Student: The target is a UspA domain-containing protein from Thermoleophilia: MSVQRHSRVLIVARRTADSPQLIGAVARRAREGPCNFTLLVPAFPRGFHQVAGPVTPGQRAAERRIAAAVPELSRAAGAEVVAVVGAPEPLVAVRDALDLLGFDEVIVSMLPAHASRWLQLALPRKIRALGVPVTEVVAPGLPAGPLPAA

The starting design is a 93-residue minibinder: MRPDARVARRPDGVSVILVAEGDRYFALKANRDGRPRMAEIKAPERFLAGFGFEEPSEEEADRAIDELEEALRRYPDPEVERRFREFKRRRRR

Co-folded model of the target and the binder:
Amino acid sequence: MSVQRHSRVLIVARRTADSPQLIGAVARRAREGPCNFTLLVPAFPRGFHQVAGPVTPGQRAAERRIAAAVPELSRAAGAEVVAVVGAPEPLVAVRDALDLLGFDEVIVSMLPAHASRWLQLALPRKIRALGVPVTEVVAPGLPAGPLPAA
Amino acid sequence: MRPDARVARRPDGVSVILVAEGDRYFALKANRDGRPRMAEIKAPERFLAGFGFEEPSEEEADRAIDELEEALRRYPDPEVERRFREFKRRRRR
Repeated sequence: MSVQRHSRVLIVARRTADSPQLIGAVARRAREGPCNFTLLVPAFPRGFHQVAGPVTPGQRAAERRIAAAVPELSRAAGAEVVAVVGAPEPLVAVRDALDLLGFDEVIVSMLPAHASRWLQLALPRKIRALGVPVTEVVAPGLPAGPLPAA
Repeated sequence: MRPDARVARRPDGVSVILVAEGDRYFALKANRDGRPRMAEIKAPERFLAGFGFEEPSEEEADRAIDELEEALRRYPDPEVERRFREFKRRRRR
């Protein structure tokens, strides 16, 4: 009971959680060896794109991303992906997940550098500094702000 | 086993406070730096089983609760505080 034989893989994604590039990366990692995946979606920032909103606007947006992404990621993994919604600041969300749960490796899914605040803020480097290996996945962006409905 | 309001502990010493708020579930913890932390959990039964969480002793549960209470005194966080109040309310039932 005390020893886990599967690598615990944390997937960090927001707008790209259902991208073909991330789905492909999950499928490739699943074929490389036994692992369990957890999807972490940081809540969307309040106020930068919202003037007034419901009680938890970032959490509702994250919930929609999870609902869209989890079935496809689970299929790619060959097993159910456990999903978690974290703090809106992504490094805080990742640190919290590492502290709450512990992970052996992280996959960070991002837009290209010209559109990705996560890349502009060196998120992958900062996560590596926490002592965990990071795989970067870059999906071609949808540059027009929020993704289209459905 | 449904985690409506409970403390769960892994063999490696990690403890989390789990609380339901409607049909949503939250894991709360005082971090090692003394700050409160929270994440929403979308499949709590699978979360507990998949990460090897077990029932703690009463002493371990009390310690986890005390640590989060102290964390919230030092670093107030309205979102964590609201869920922690719900946890305490449900635990009395």

Where do they meet?

Tutor: Binder strand 4 pairs with the target strand containing Ala83 and Val85, beside a target helix bearing Asp96, Asp99, Leu100 and Leu101. Binder helix 1 reaches target Arg8 and Glu80. All structures and binding effects here are computed, not measured.

Student: Would a binder with arginine 37 to aspartate, glutamate 40 to serine and lysine 42 to arginine outcompete the starting design?

Tutor: No, it is predicted to lose. No reliable pose emerges. Originally, binder Arg37 and Lys42 form salt bridges with target Asp96 and Glu63. Aspartate might repel Asp96, but the mutations are not separated.

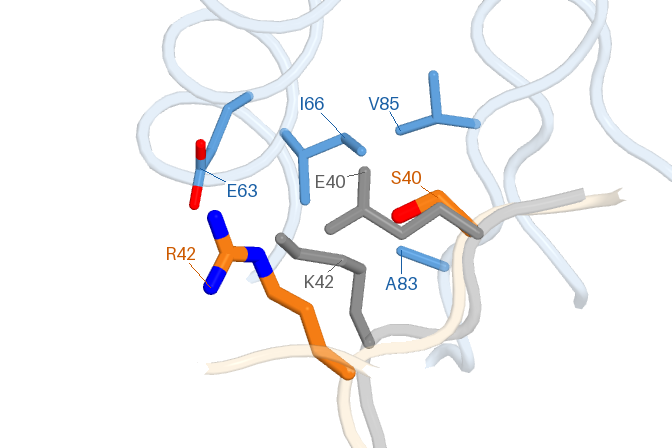
Lysine 42 to arginine and glutamate 40 to serine, laid onto the earlier pose near target Glu63, Ala83 and Val85, with old side chains gray, new ones orange and target residues blue. Throughout, dashed lines are the polar contacts of just the one model drawn; the text follows the consensus of the predictions, so the two can differ.

Student: Do aspartate 33 to glutamate, phenylalanine 47 to tyrosine and glycine 50 to leucine hurt or help?

Tutor: They help greatly in the prediction, making this the working design. The pose shifts, and binder Tyr47 lies against target Thr38 and Val82 as well as Leu101, which phenylalanine already met. Leu50 only grazes the target, and Glu33 makes no lasting contact. Broader ring contact may contribute, though credit is shared.

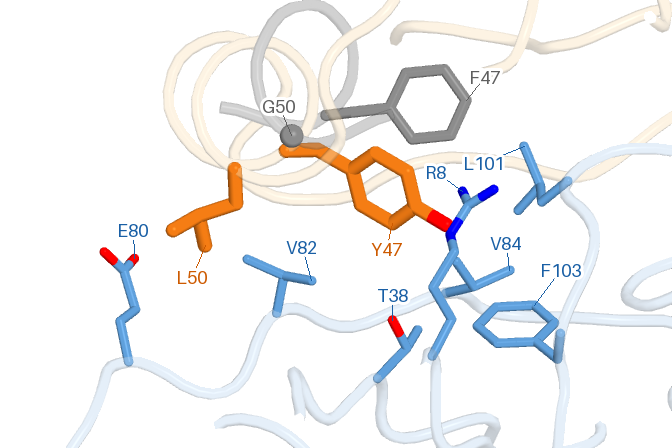
Phenylalanine 47 to tyrosine and glycine 50 to leucine, with target Thr38, Glu80, Val82 and Leu101.

Student: Do alanine 8 to tyrosine, glutamate 40 to valine and isoleucine 41 to glutamate impair binding?

Tutor: Yes, predicted binding is severely impaired. The complex cannot be placed reliably. Valine cannot supply binder Glu40's side-chain hydrogen bond to target Gln59, and Glu41 would bring charge near target Ala83 and Leu101. Either could matter.

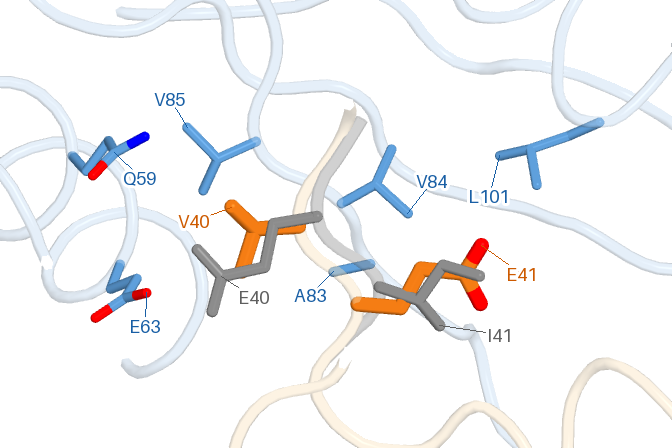
Glutamate 40 to valine and isoleucine 41 to glutamate, with target Gln59, Ala83, Val85 and Leu101.

Student: Gain, loss or no change from lysine 29 to leucine?

Tutor: A large predicted loss. Leucine keeps this strand residue's contact with target Leu100 and adds Asp99, while binder Arg24 lets go of target Pro54 and Val55. Lysine may better suit the acidic neighborhood, but the contacts hardly explain so large a drop.

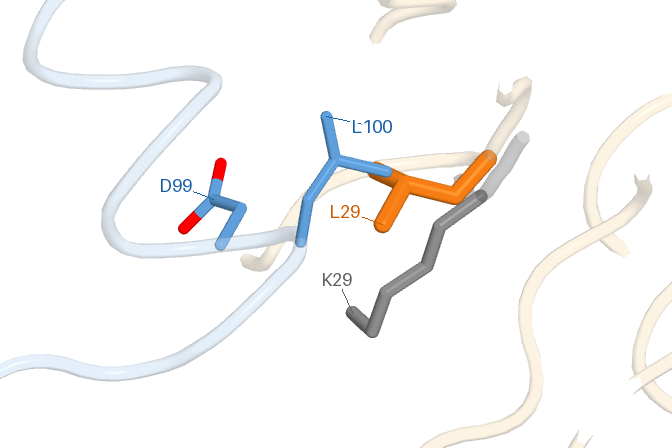
Lysine 29 to leucine, with target Asp99 and Leu100.

Student: Is binding diminished with alanine 39 to serine, glutamate 40 to arginine and arginine 46 to leucine?

Tutor: Yes, sharply, according to the computation. There is no trustworthy pose. Leucine cannot reproduce binder Arg46's salt bridge with target Glu80, and serine would put a hydroxyl near hydrophobic target Val84 and Leu100. Neither can be singled out.

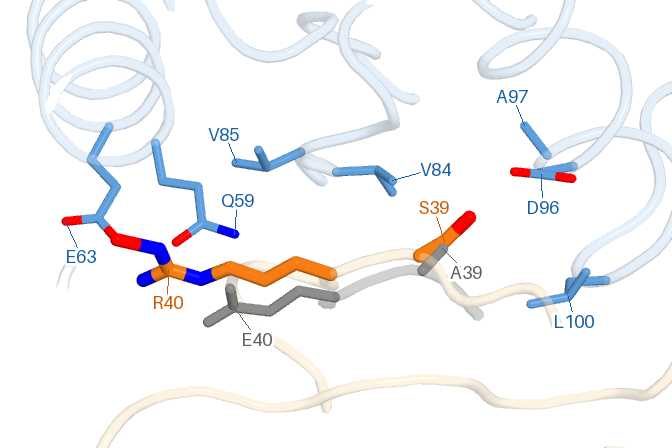
Glutamate 40 to arginine and alanine 39 to serine, with target Gln59, Glu63, Val84 and Leu100.

Student: Would a mutant with arginine 24 to valine, methionine 38 to phenylalanine and alanine 39 to glycine beat the working design?

Tutor: No, it is expected to lose. Binder Val24 lacks arginine's hydrogen bond to the target Pro54 backbone and its contact with Val55. Phe38 and Gly39 merely brush target Leu100. Glycine may also loosen strand 4.

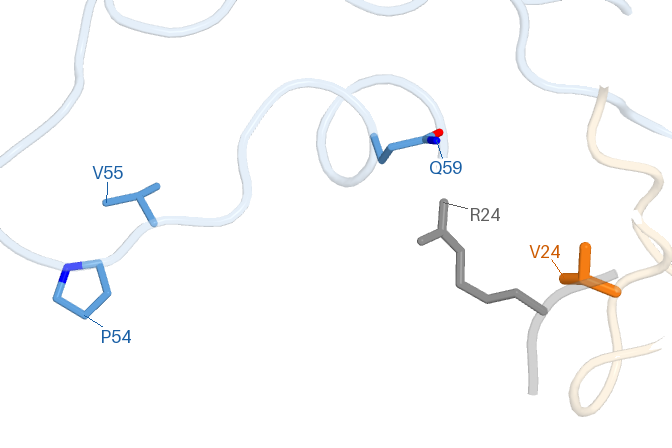
Arginine 24 to valine, with target Pro54, Val55 and Gln59.

Student: Does arginine 37 to lysine hurt or help?

Tutor: It hurts predicted binding considerably. Lysine retains the salt bridge to target Asp96 and reaches Leu100, which binder Arg10 releases. That explains the drop poorly, but suggests that positive charge alone is not enough here.

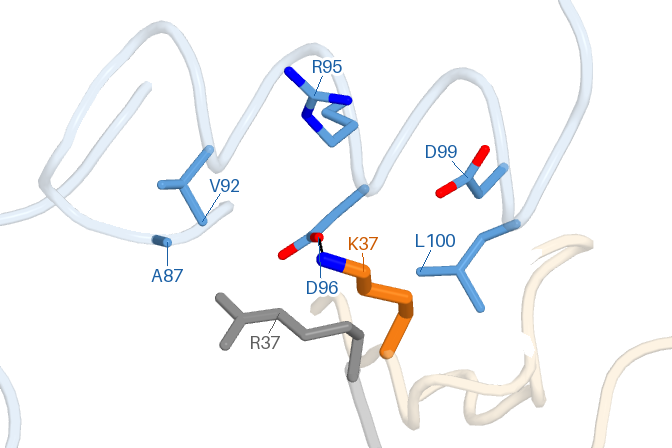
Arginine 37 to lysine, with target Asp96 and Leu100.

Student: Do alanine 39 to isoleucine and phenylalanine 51 to leucine impair binding?

Tutor: No, modelled binding improves greatly, and both enter the working design. Where alanine hardly reached the target, binder Ile39 nestles against its Val84, Ala97, Leu100 and Leu101. Binder Leu51 keeps target Asn36 but gives up Arg8 and Val82. Filling that hydrophobic patch is the likelier cause, though it is not isolated.

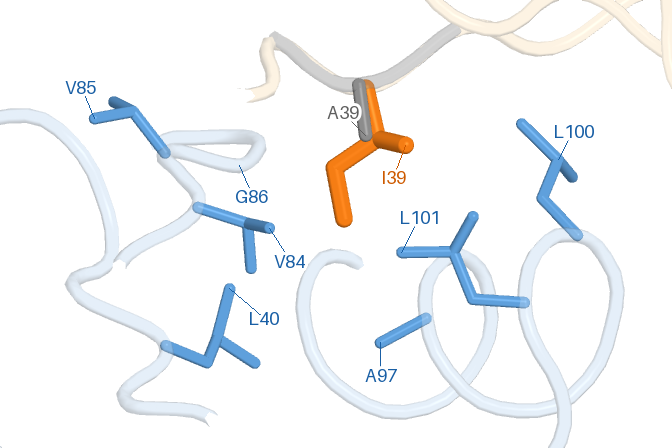
Alanine 39 to isoleucine, with target Val84, Ala97, Leu100 and Leu101.

Student: Gain, loss or no change from leucine 51 to glutamine?

Tutor: A predicted gain, so glutamine joins the working design. Leucine simply rested against target Asn36, whereas Gln51, on binder helix 1, hydrogen-bonds to target Arg8, Asn36 and Thr38. An amide can both donate and accept hydrogen bonds, which probably suits this polar patch.

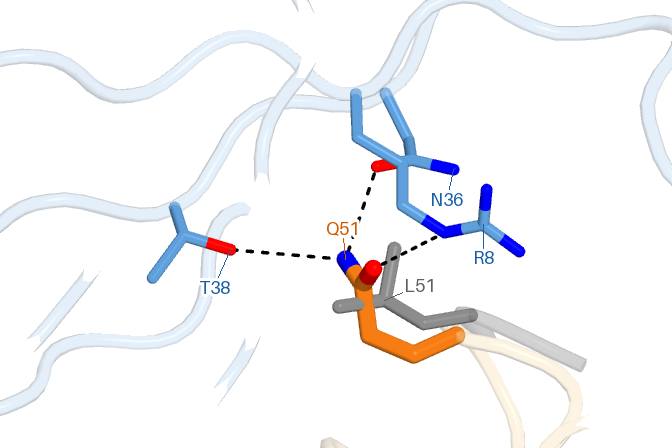
Leucine 51 to glutamine, with target Arg8, Asn36 and Thr38.

Student: Is binding diminished by arginine 37 to valine?

Tutor: Yes, it is predicted to weaken. Valine still touches target Asp96 and Leu100, but the salt bridge disappears, and binder Arg32 loses its hold on target Asp99. Since lysine also fared badly earlier, arginine's particular reach and flat charged tip may matter.

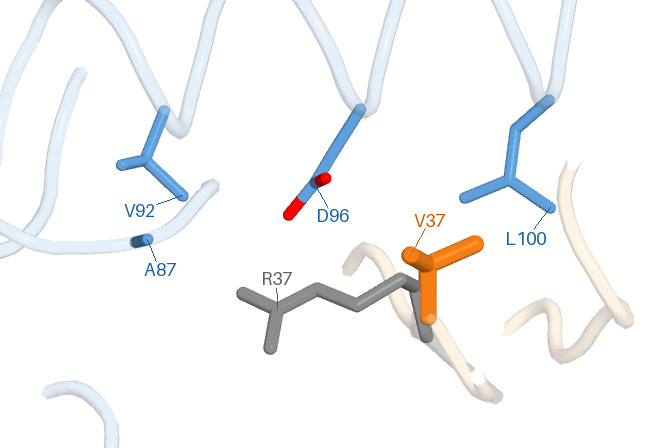
Arginine 37 to valine, with target Asp96 and Leu100.

Student: Would arginine 37 to tryptophan, isoleucine 39 to arginine and leucine 50 to lysine outcompete the working design?

Tutor: No, the prediction puts that mutant far behind. The pose shifts. Binder Trp37 cannot form the salt bridge to target Asp96; Arg39 takes it over but abandons the hydrophobic patch. Binder Lys50 adds a salt bridge to target Glu80. The new ion pairs apparently cannot repay what is lost.

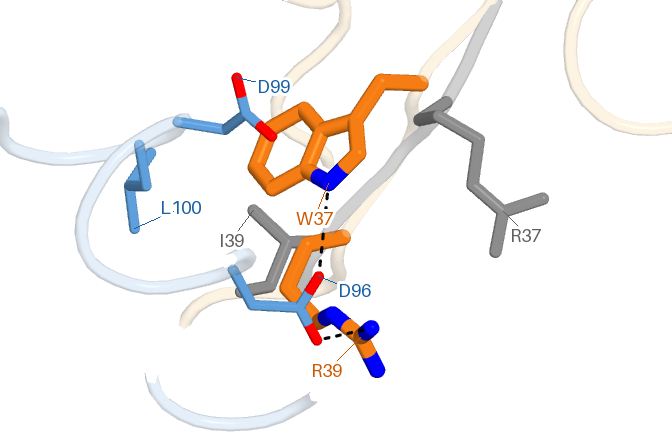
Isoleucine 39 to arginine and arginine 37 to tryptophan, with the old binder laid onto the new pose, near target Asp96, Asp99 and Leu100.

Student: Does alanine 43 to histidine hurt or help?

Tutor: Neither, in the model, so alanine stays. Either side chain in this binder loop just skims target Val82.

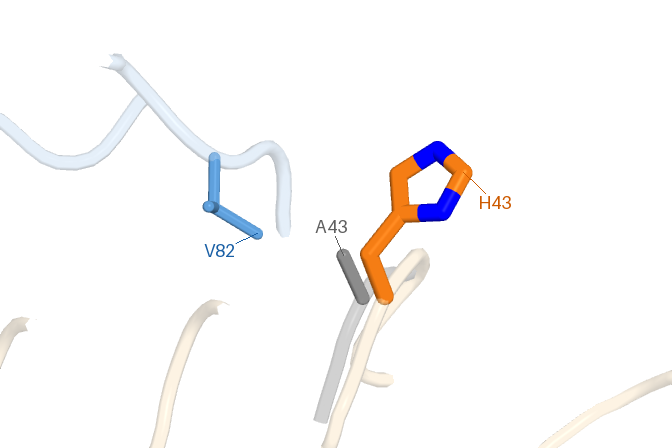
Alanine 43 to histidine, with target Val82.

Student: Do valine 14 to serine, isoleucine 39 to leucine and isoleucine 65 to valine impair binding?

Tutor: Yes, expected binding is impaired. Binder Ser14 loses valine's contact with target Leu101, and Leu39 trades target Val84 for Asp96. Binder position 65 stays off the interface. Poorer hydrophobic fit is a plausible explanation.

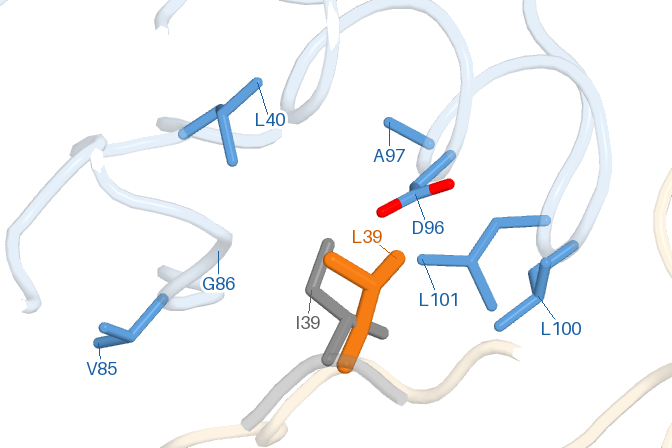
Isoleucine 39 to leucine, with target Asp96, Ala97, Leu100 and Leu101.

Student: Gain, loss or no change from arginine 24 to tyrosine, arginine 32 to tyrosine and glutamate 40 to glutamine?

Tutor: A computed loss. Binder Tyr24 drops the hydrogen bond to target Gln59, and Tyr32 drops the salt bridge to target Asp99. Tyr32 and Gln40 do replace like-charge encounters with hydrogen bonds, to target Arg95 and Glu63 respectively, but seemingly that does not compensate.

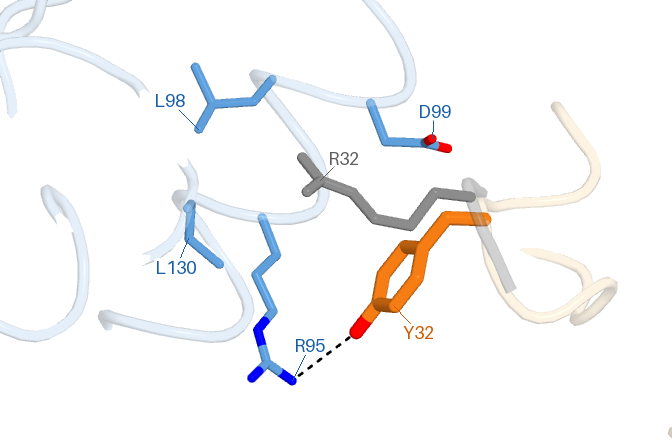
Arginine 32 to tyrosine, with target Arg95 and Asp99.

Student: Is binding diminished by proline 11 to lysine?

Tutor: No, predicted binding is about the same, and proline stays. Its contact with target Val3 vanishes, suggesting that this binder loop residue contributes little.

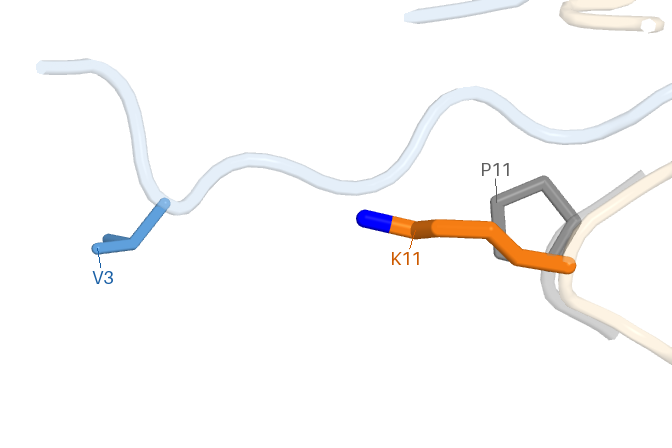
Proline 11 to lysine, with target Val3.

Student: Which design comes out best?

Tutor: The one carrying Glu33, Ile39, Tyr47, Leu50 and Gln51, predicted to bind far better than the start, with a confidently modelled interface: MRPDARVARRPDGVSVILVAEGDRYFALKANREGRPRMIEIKAPERYLALQGFEEPSEEEADRAIDELEEALRRYPDPEVERRFREFKRRRRR

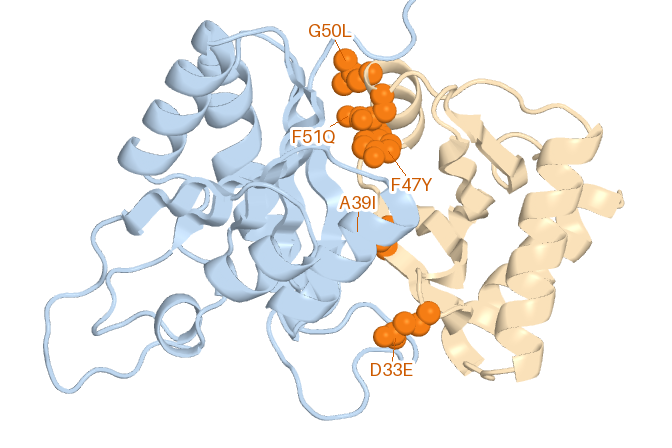
The final complex, target pale blue and binder pale orange, with side chains that differ from the start as orange spheres.

Student: So what does this target want?

Tutor: The predictions favor a strand whose backbone, at binder positions 40 and 42, pairs with target Val85 and Ala83. Around it they favor hydrophobic contact: binder Ile39 against target Val84, Ala97, Leu100 and Leu101, Val14 against Leu101, and Tyr47 over Thr38, Val82 and Leu101, although these were only varied in groups.

Single mutations give firmer guidance: glutamine at binder position 51 for target Arg8, Asn36 and Thr38, arginine at 37 for target Asp96, and lysine at 29 beside target Leu100. The best design also pairs binder Arg32, Lys42 and Arg46 with target Asp99, Glu63 and Glu80. Binder positions 11 and 43 seem tolerant.

The predictions argue against replacing binder Arg37, even with lysine, against leucine at 29 and, more tentatively, against small or charged residues at 39.